# Mutating a minibinder against a PLAT domain

A phenylalanine sits in a loop of our target, a PLAT domain-containing protein from Bacteroidota, offering its aromatic ring to a 94-residue minibinder. Every structure and binding change described here is a computational prediction, not an observation.

Target sequence: MIIRFFDHENPTEYKKVINLKVQIEGIDGDYVNETITAFTDSIAIPVKVTEDITSFKLIINGNDQDDTNDNEDVFDLNYIREDVFVSRSCGYKTLYYDVTTSLINDNDNWIRSIETVKDPQDILNQNSDHVKIFH

Starting binder: GRRYRVEADFDVELDEDGRIVKAEAYVEELGLEVILERQEDGRLVLNVTLYDYDGEYTYDDMVEILDEVVDQVEEELRSLGEAPNYPPRVNLVR

Predicted structure:
């Protein structure tokens, strides 16, 4: 899945993130698996192949000094899964249909809004953006 | 190798073929350290450290500073016939 980051103040312009950590909710609701990105305006992150929902925790580093702002946000990705046969050597590939996003709002979100690129949105490959995050 | 001092106070070290081995700059007024190094596999890696011990910068300030530094590095590399291979690595020290 490809996420693209935009400037909330200028929504047609890309806005990079600094040292973004991406964690995925695992067993018992704990967030596990960690990807750290460089200074970039796009990321490619995995989506669960065993469940119809993936919960992501997105953590920016270097927020303000008073520590009253939340530098982490959570969003849920909901979808319909289909496994398709690719080849004997590659096995099966998971495709995702009717993808929707839900930002878990608290009082200190660094993410201002999140939306899919298309409606309906599918994730069939990594050749184009799927989700927009405005911050 | 030879070092070059560029307008952003970059010190550049070149190899025998004129390729960048290392480039570094320190922008004291912004608390920036910028290091570009050629790895053994031939790829160029950019490391940027931003020091903000006094908490002067908001997150948006940091994004703006880093965008400007990356643009300057890319311009310098282009003038030498080079291009960065990776998104920058960033260290925020607070």
């Amino acid at each position: 899945m490809i996420i693209r980051f935009f400037d909330h103040e200028n929504p047609t312009e890309y806005k990079k993130v600094i040292n973004l950590k991406v964690q995925i909710e695992g067993i018992d609701g704990d967030y596990v698996n960690e990807t750290i990105t460089a200074f970039t305006d796009s990321i490619a992150i995995p989506v669960k192949v065993t469940e119809d929902i993936t919960s992501f925790k997105l953590i920016i580093n270097g927020n303000d000094q008073d520590d009253t702002n939340d530098n982490e946000d959570v969003f849920d990705l909901n979808y319909i899964r289909e496994d398709v046969f690719v080849s004997r050597s590659c096995g099966y590939k998971t495709l995702y249909y009717d993808v929707t996003t839900s930002l878990i709002n608290d009082n200190d979100n660094w993410i201002r809004s999140i939306e899919t690129v298309k409606d309906p949105q599918d994730i069939l490959n990594q050749n184009s953006d799927h989700v927009k995050i405005f911050h | 190798g030879r070092r070059y001092r560029v307008e952003a106070d970059f010190d550049v070290e070149l190899d025998e073929d004129g390729r960048i081995v290392k480039a570094e700059a320190y922008v004291e007024e912004l608390g920036l350290e910028v290091i570009l190094e050629r790895q053994e596999d031939g790829r160029l890696v950019l490391n940027v450290t931003l020091y903000d011990y006094d908490g002067e910068y908001t997150y948006d300030d940091m994004v703006e500073i880093l965008d400007e530094v990356v643009d300057q590095v890319e311009e310098e590399l282009r003038s030498l016939g080079e291009a960065p291979n990776y998104p920058p690595r960033v260290n925020l020290v607070r």

That phenylalanine is target F39. Together with target I18, it makes a hydrophobic patch that meets the binder's first helix and fifth strand, with target K15 and K16 supplying positive charge nearby. Each variant carries mutations in the binder and is compared with the incumbent, the best design so far.

## A8->L and M62->A

Does binding survive A8->L and M62->A intact?

Result: No, it is predicted to weaken. Binder A8, in a loop, has no steady contact with the target, while helix residue M62 rests against target G62. Alanine may be too short to reach that glycine, but the variant has no reliable pose, and either mutation could be responsible.

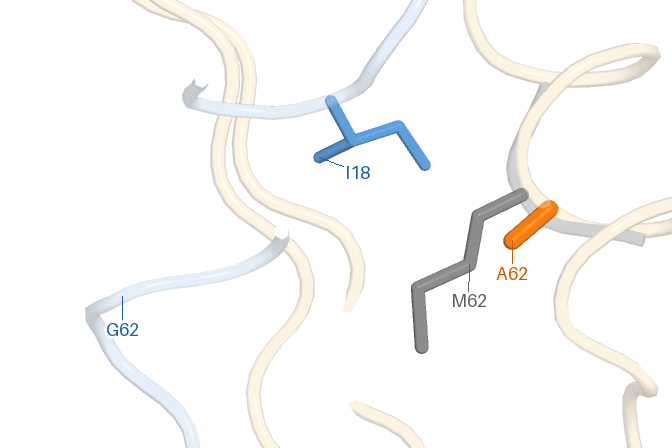
M62->A near target I18 and G62, with the old side chain gray, the new one orange and target residues blue. Each close-up shows one of several predicted models, with close polar atoms joined by dashes; the discussion ignores those that don't recur across predictions.

## D67->E and L92->R

Is a colleague right to think that the variant with D67->E and L92->R binds more poorly than the incumbent?

Result: Yes, the prediction is for weaker binding. Binder D67, on the helix, forms a salt bridge with target K16 and touches F39; strand residue L92 lies against target I18. Glutamate lengthens the acid, and arginine brings charge to a hydrophobic contact. Either might interfere, though the new pose is uncertain.

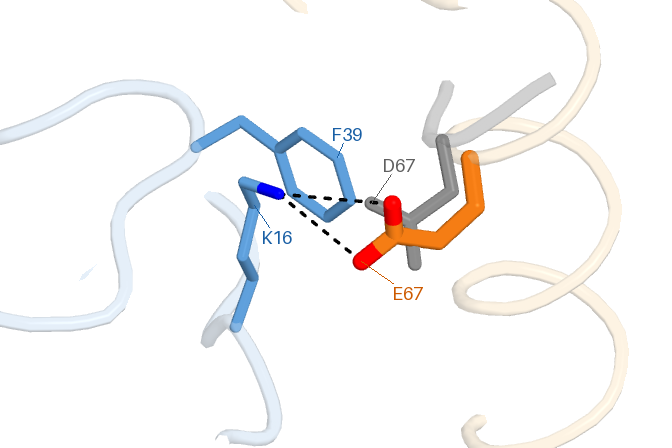
D67->E beside target K16 and F39.

## Y59->F and V70->I

Is binding diminished in the variant with Y59->F and V70->I?

Result: Yes, it is predicted to be greatly diminished. On the helix, binder Y59 hydrogen-bonds to the backbone of target I18 and nestles against I18, I60 and G62, while V70 meets target F39. Phenylalanine lacks the hydroxyl and isoleucine adds bulk. No dependable pose emerges, and the two effects cannot be separated.

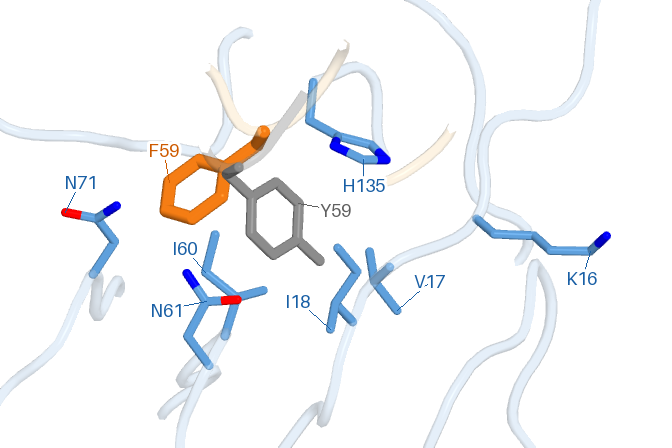
Y59->F among target residues including I18, I60 and N61.

## Y59->E

Does the Y59->E variant retain less affinity than the incumbent?

Result: Yes, far less is predicted, and its placement is uncertain. Glutamate has no ring to lay against target I18 and I60, and its charged carboxylate cannot donate a hydrogen bond as tyrosine does. It probably suits this hydrophobic spot poorly.

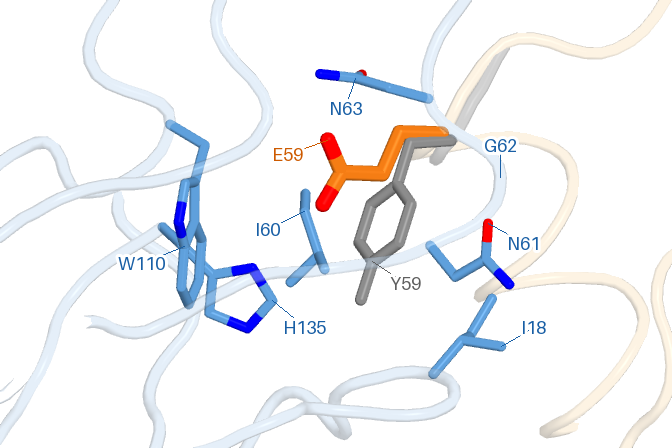
Y59->E overlaid on the earlier design's pose, near target I18, I60 and G62.

## L66->Q

Does binding come through L66->Q intact?

Result: No, it weakens sharply in the model, with no convincing pose. From the helix, binder L66 touches both target I18 and F39. Glutamine's amide needs hydrogen-bond partners that those side chains cannot supply, a likely reason for the loss.

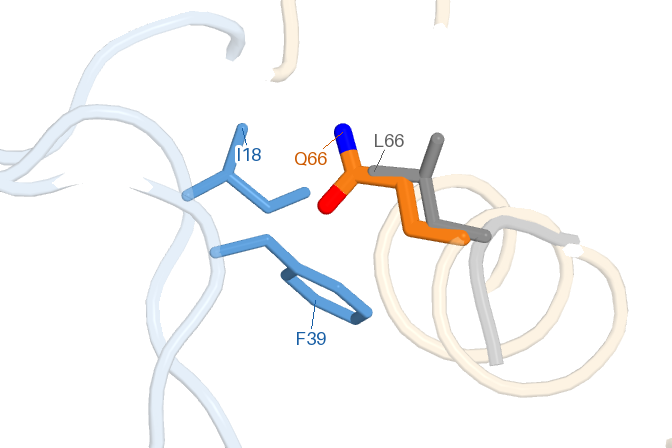
L66->Q overlaid on the earlier design's pose, with target I18 and F39.

## D60->E and L66->I

Is it true that the variant with D60->E and L66->I binds more poorly than the incumbent?

Result: Yes, much more poorly, by prediction. Binder D60, on the helix, pairs with target K15, and L66 lies against target I18 and F39. Both mutations preserve chemistry but alter shape, through a longer acid and a branch nearer the backbone. Fit may therefore matter, although the pose is unresolved and neither mutation is isolated.

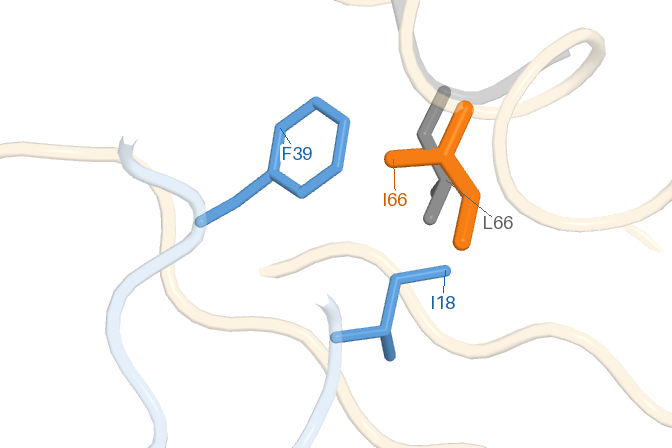
L66->I beside target I18 and F39.

## D52->Q and D67->L

Is binding reduced by D52->Q and D67->L?

Result: Yes, the computed reduction is large, and the model cannot place the binder with confidence. Binder D52 is a loop residue without a lasting target contact. Leucine at 67 might still touch target F39 but cannot form a salt bridge with K16, making it the likelier, though unproven, cause.

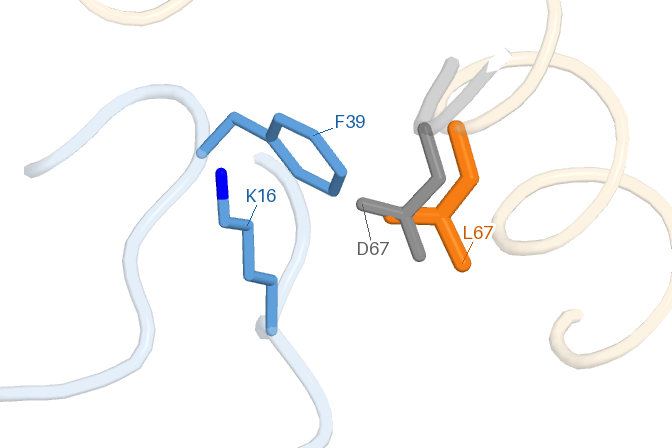
D67->L beside target K16 and F39.

## L80->H

Does the L80->H variant hold less affinity than the incumbent?

Result: No, it is predicted to hold more, and it becomes the incumbent. Position 80 is on the binder's helix, and neither leucine nor the more polar histidine makes steady contact with the target. Its contacts do not explain the gain.

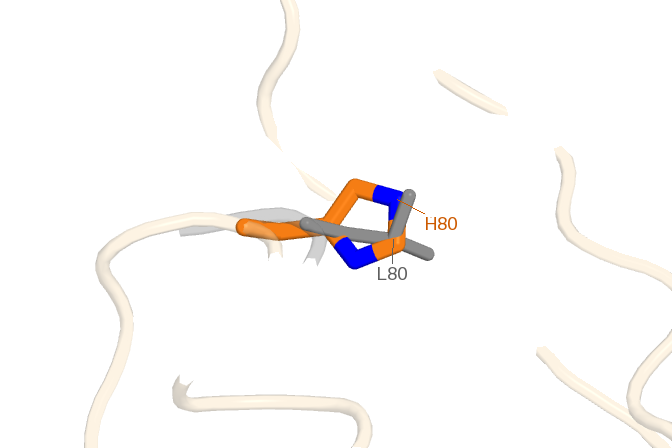
L80->H, with no target residue close enough to be drawn.

## Y59->H and L92->R

Does binding survive Y59->H and L92->R?

Result: No, predicted binding falls steeply. In the new incumbent, binder Y59 still bonds to the backbone of target I18 and lies against I18 and I60. Histidine can donate a hydrogen bond but has a shorter reach, while arginine replaces the hydrophobic L92 beside target I18. Both are plausible causes, with no trustworthy pose to consult.

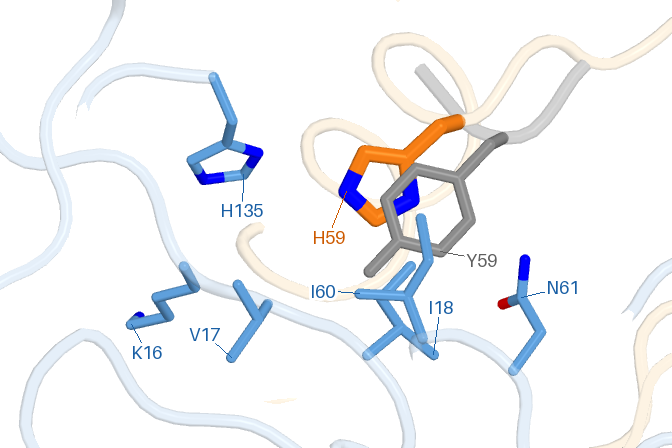
Y59->H among target residues including I18, I60 and N61.

## D67->E

Would a colleague be right that D67->E alone binds more poorly than the incumbent?

Result: Yes, far weaker binding is predicted, with the pose in doubt. The charge is unchanged and the side chain only one carbon longer. Aspartate's length apparently suits pairing with target K16 while sitting against F39.

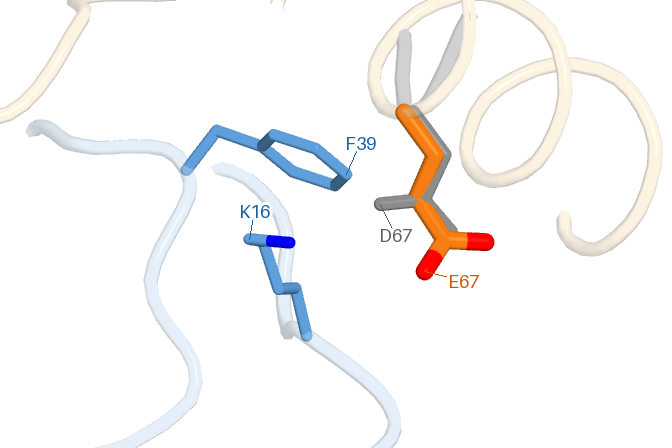
D67->E overlaid on the earlier design's pose, with target K16 and F39.

## Y59->V

Is binding diminished in the Y59->V variant?

Result: Yes, heavily so in the prediction, which finds no secure pose. Valine is hydrophobic, like target I18 and I60, but it is short and has no hydroxyl to offer the I18 backbone. Hydrophobicity alone seems insufficient here.

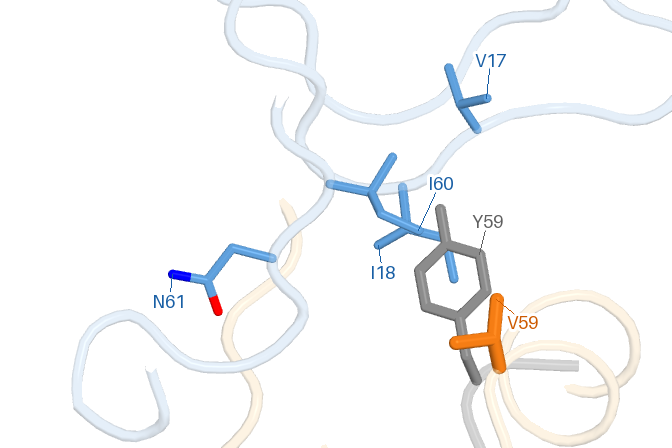
Y59->V near target V17, I18, I60 and N61.

## D60->Q and V90->E

Does the variant with D60->Q and V90->E retain less affinity than the incumbent?

Result: Yes, it is expected to retain much less. Binder V90, on the strand, touches target I18 and makes backbone hydrogen bonds with N19 and N63. Glutamate puts a charge by that isoleucine, while glutamine at 60 removes the charge that pairs with target K15. The pose is unreliable, and either change could contribute.

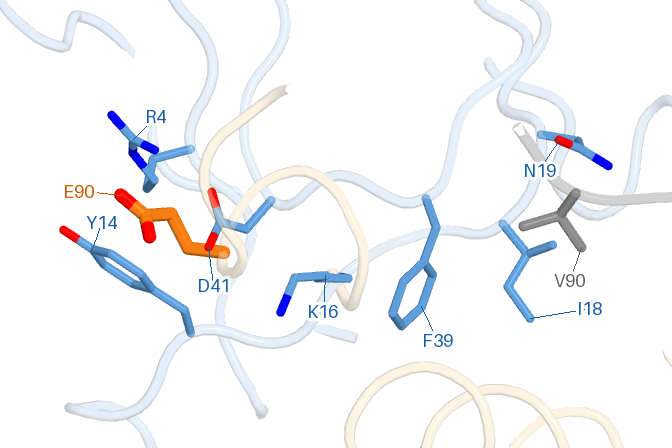
V90->E overlaid on the earlier design's pose, near target K16, I18, N19 and F39.

## Y59->F and V90->L

Does binding remain intact with Y59->F and V90->L?

Result: No, the model predicts a severe loss and settles on no clear pose. Both new side chains are hydrophobic, yet phenylalanine cannot bond to the backbone of target I18, and leucine may crowd the spot where valine touches I18. Their shares of the loss are unknown.

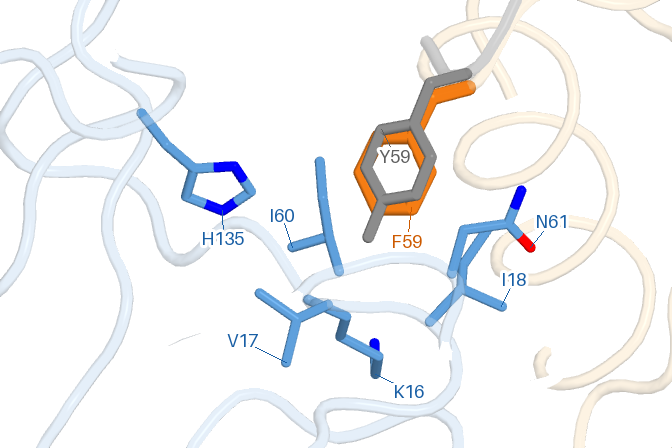
Y59->F overlaid on the earlier design's pose, near target I18, I60 and N61.

## V90->N

Is it true that the V90->N variant binds more poorly than the incumbent?

Result: Yes, it is predicted to be far weaker, with an uncertain pose. Asparagine could in principle keep the backbone bonds to target N19 and N63. However, it is polar where valine meets target I18, and it favors strands less, either of which might explain the drop.

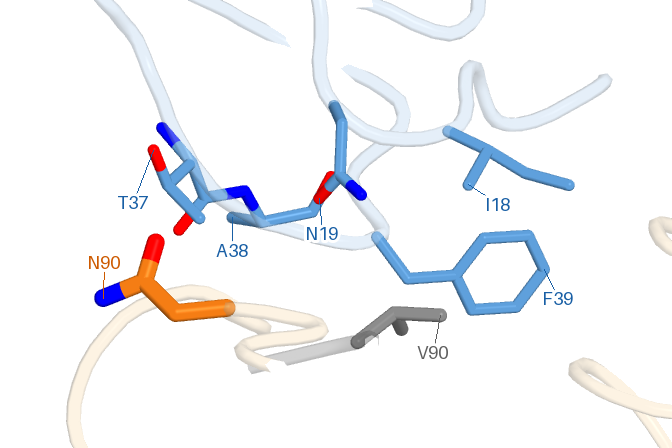
V90->N overlaid on the earlier design's pose, near target I18, N19, A38 and F39.

## Y59->F

Is binding diminished by Y59->F alone?

Result: Yes, predicted binding drops greatly, and the pose is no longer dependable. Only the hydroxyl is removed, leaving a ring that could still meet target I18 and I60. This is the clearest sign that the hydrogen bond to the I18 backbone matters.

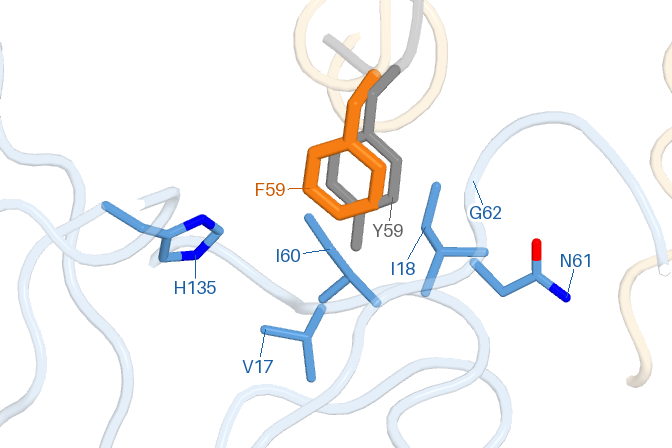
Y59->F among target residues including I18, I60 and H135.

## Y59->W and V70->T

Does the variant with Y59->W and V70->T keep less affinity than the incumbent?

Result: Yes, far less in the model. Tryptophan still lies against target I18 and I60, but the hydrogen bond is gone. Threonine, a polar counterpart of valine, only grazes target F39. Both lost interactions probably cost something, in unknown proportions.

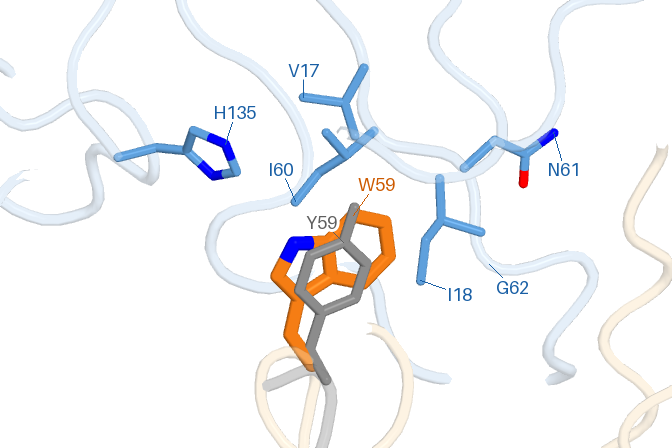
Y59->W among target residues including I18, I60 and H135.

## E74->D and P88->M

Does binding survive E74->D and P88->M intact?

Result: Yes, it is predicted to improve, and this variant becomes the incumbent. Binder position 74, on the helix, has no steady target contact before or after. On the strand, P88 touches target F39 and shares a backbone hydrogen bond with it; M88 keeps the packing but loses the bond. Binder V90 also shifts from target I18 to A38. Flexible methionine may fit the aromatic ring better, but neither mutation can be credited alone.

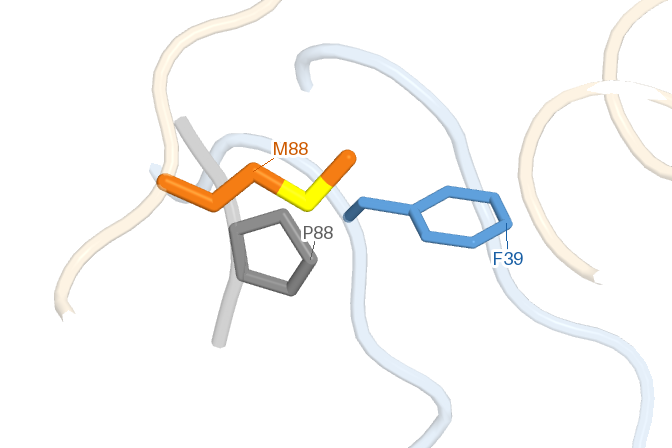
P88->M beside target F39.

## Y59->A

Is a colleague right to expect poorer binding from the Y59->A variant than from the incumbent?

Result: Yes, the predicted loss is large. Binder Y59 bonds to the backbone of target I18 and rests against I18, I60 and now N61. Alanine loses the bond and the I60 contact, and merely brushes I18 and N61. Binder V90 regains its contact with target I18, evidently too little to compensate.

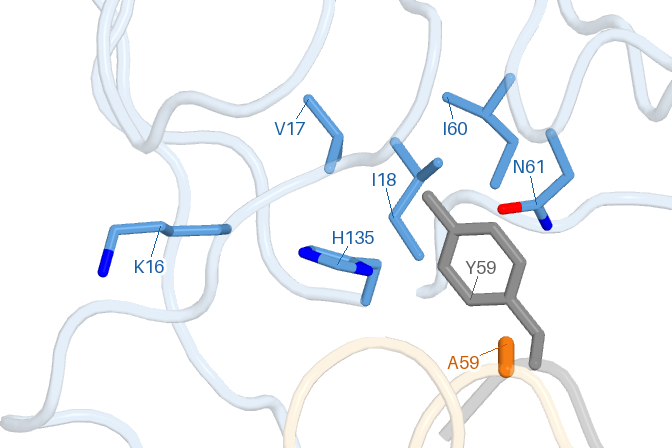
Y59->A among target residues including I18, I60 and N61.

## What this target wants

The best design carries L80->H, E74->D and P88->M. It is predicted to bind far better than the starting design, with a confidently modelled interface.

Final binder: GRRYRVEADFDVELDEDGRIVKAEAYVEELGLEVILERQEDGRLVLNVTLYDYDGEYTYDDMVEILDEVVDQVDEELRSHGEAPNYPMRVNLVR

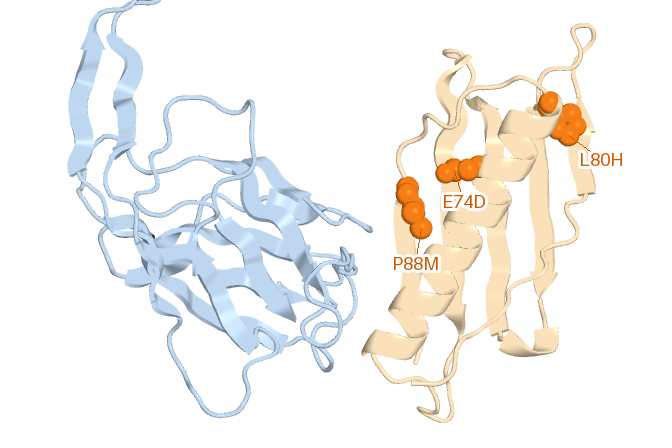
The whole final complex, with the target pale blue, the binder pale orange and the side chains that differ from the start as orange spheres.

The predictions favor tyrosine at binder position 59, with its ring against target I18, I60 and N61 and its hydroxyl bonded to the I18 backbone. Every variant that replaces it fares far worse.

They also favor hydrophobic cover for the central patch. Binder V63 and L66 touch both target I18 and F39, V70 and M88 meet F39, and L92 meets I18. Binder V90 lies against target A38 and makes a backbone hydrogen bond with N19. The evidence against polar side chains is most direct at 66 and 90; positions 70, 88 and 92 change only alongside other mutations, and 63 is untested.

Short acids are favored opposite the lysines, with binder D67 facing target K16 and, on less direct evidence, D60 facing K15. The predictions advise against burying polar groups in the patch, giving up the salt bridges, or assuming that a similar side chain will do, since even Y59->F and D67->E are costly in the model.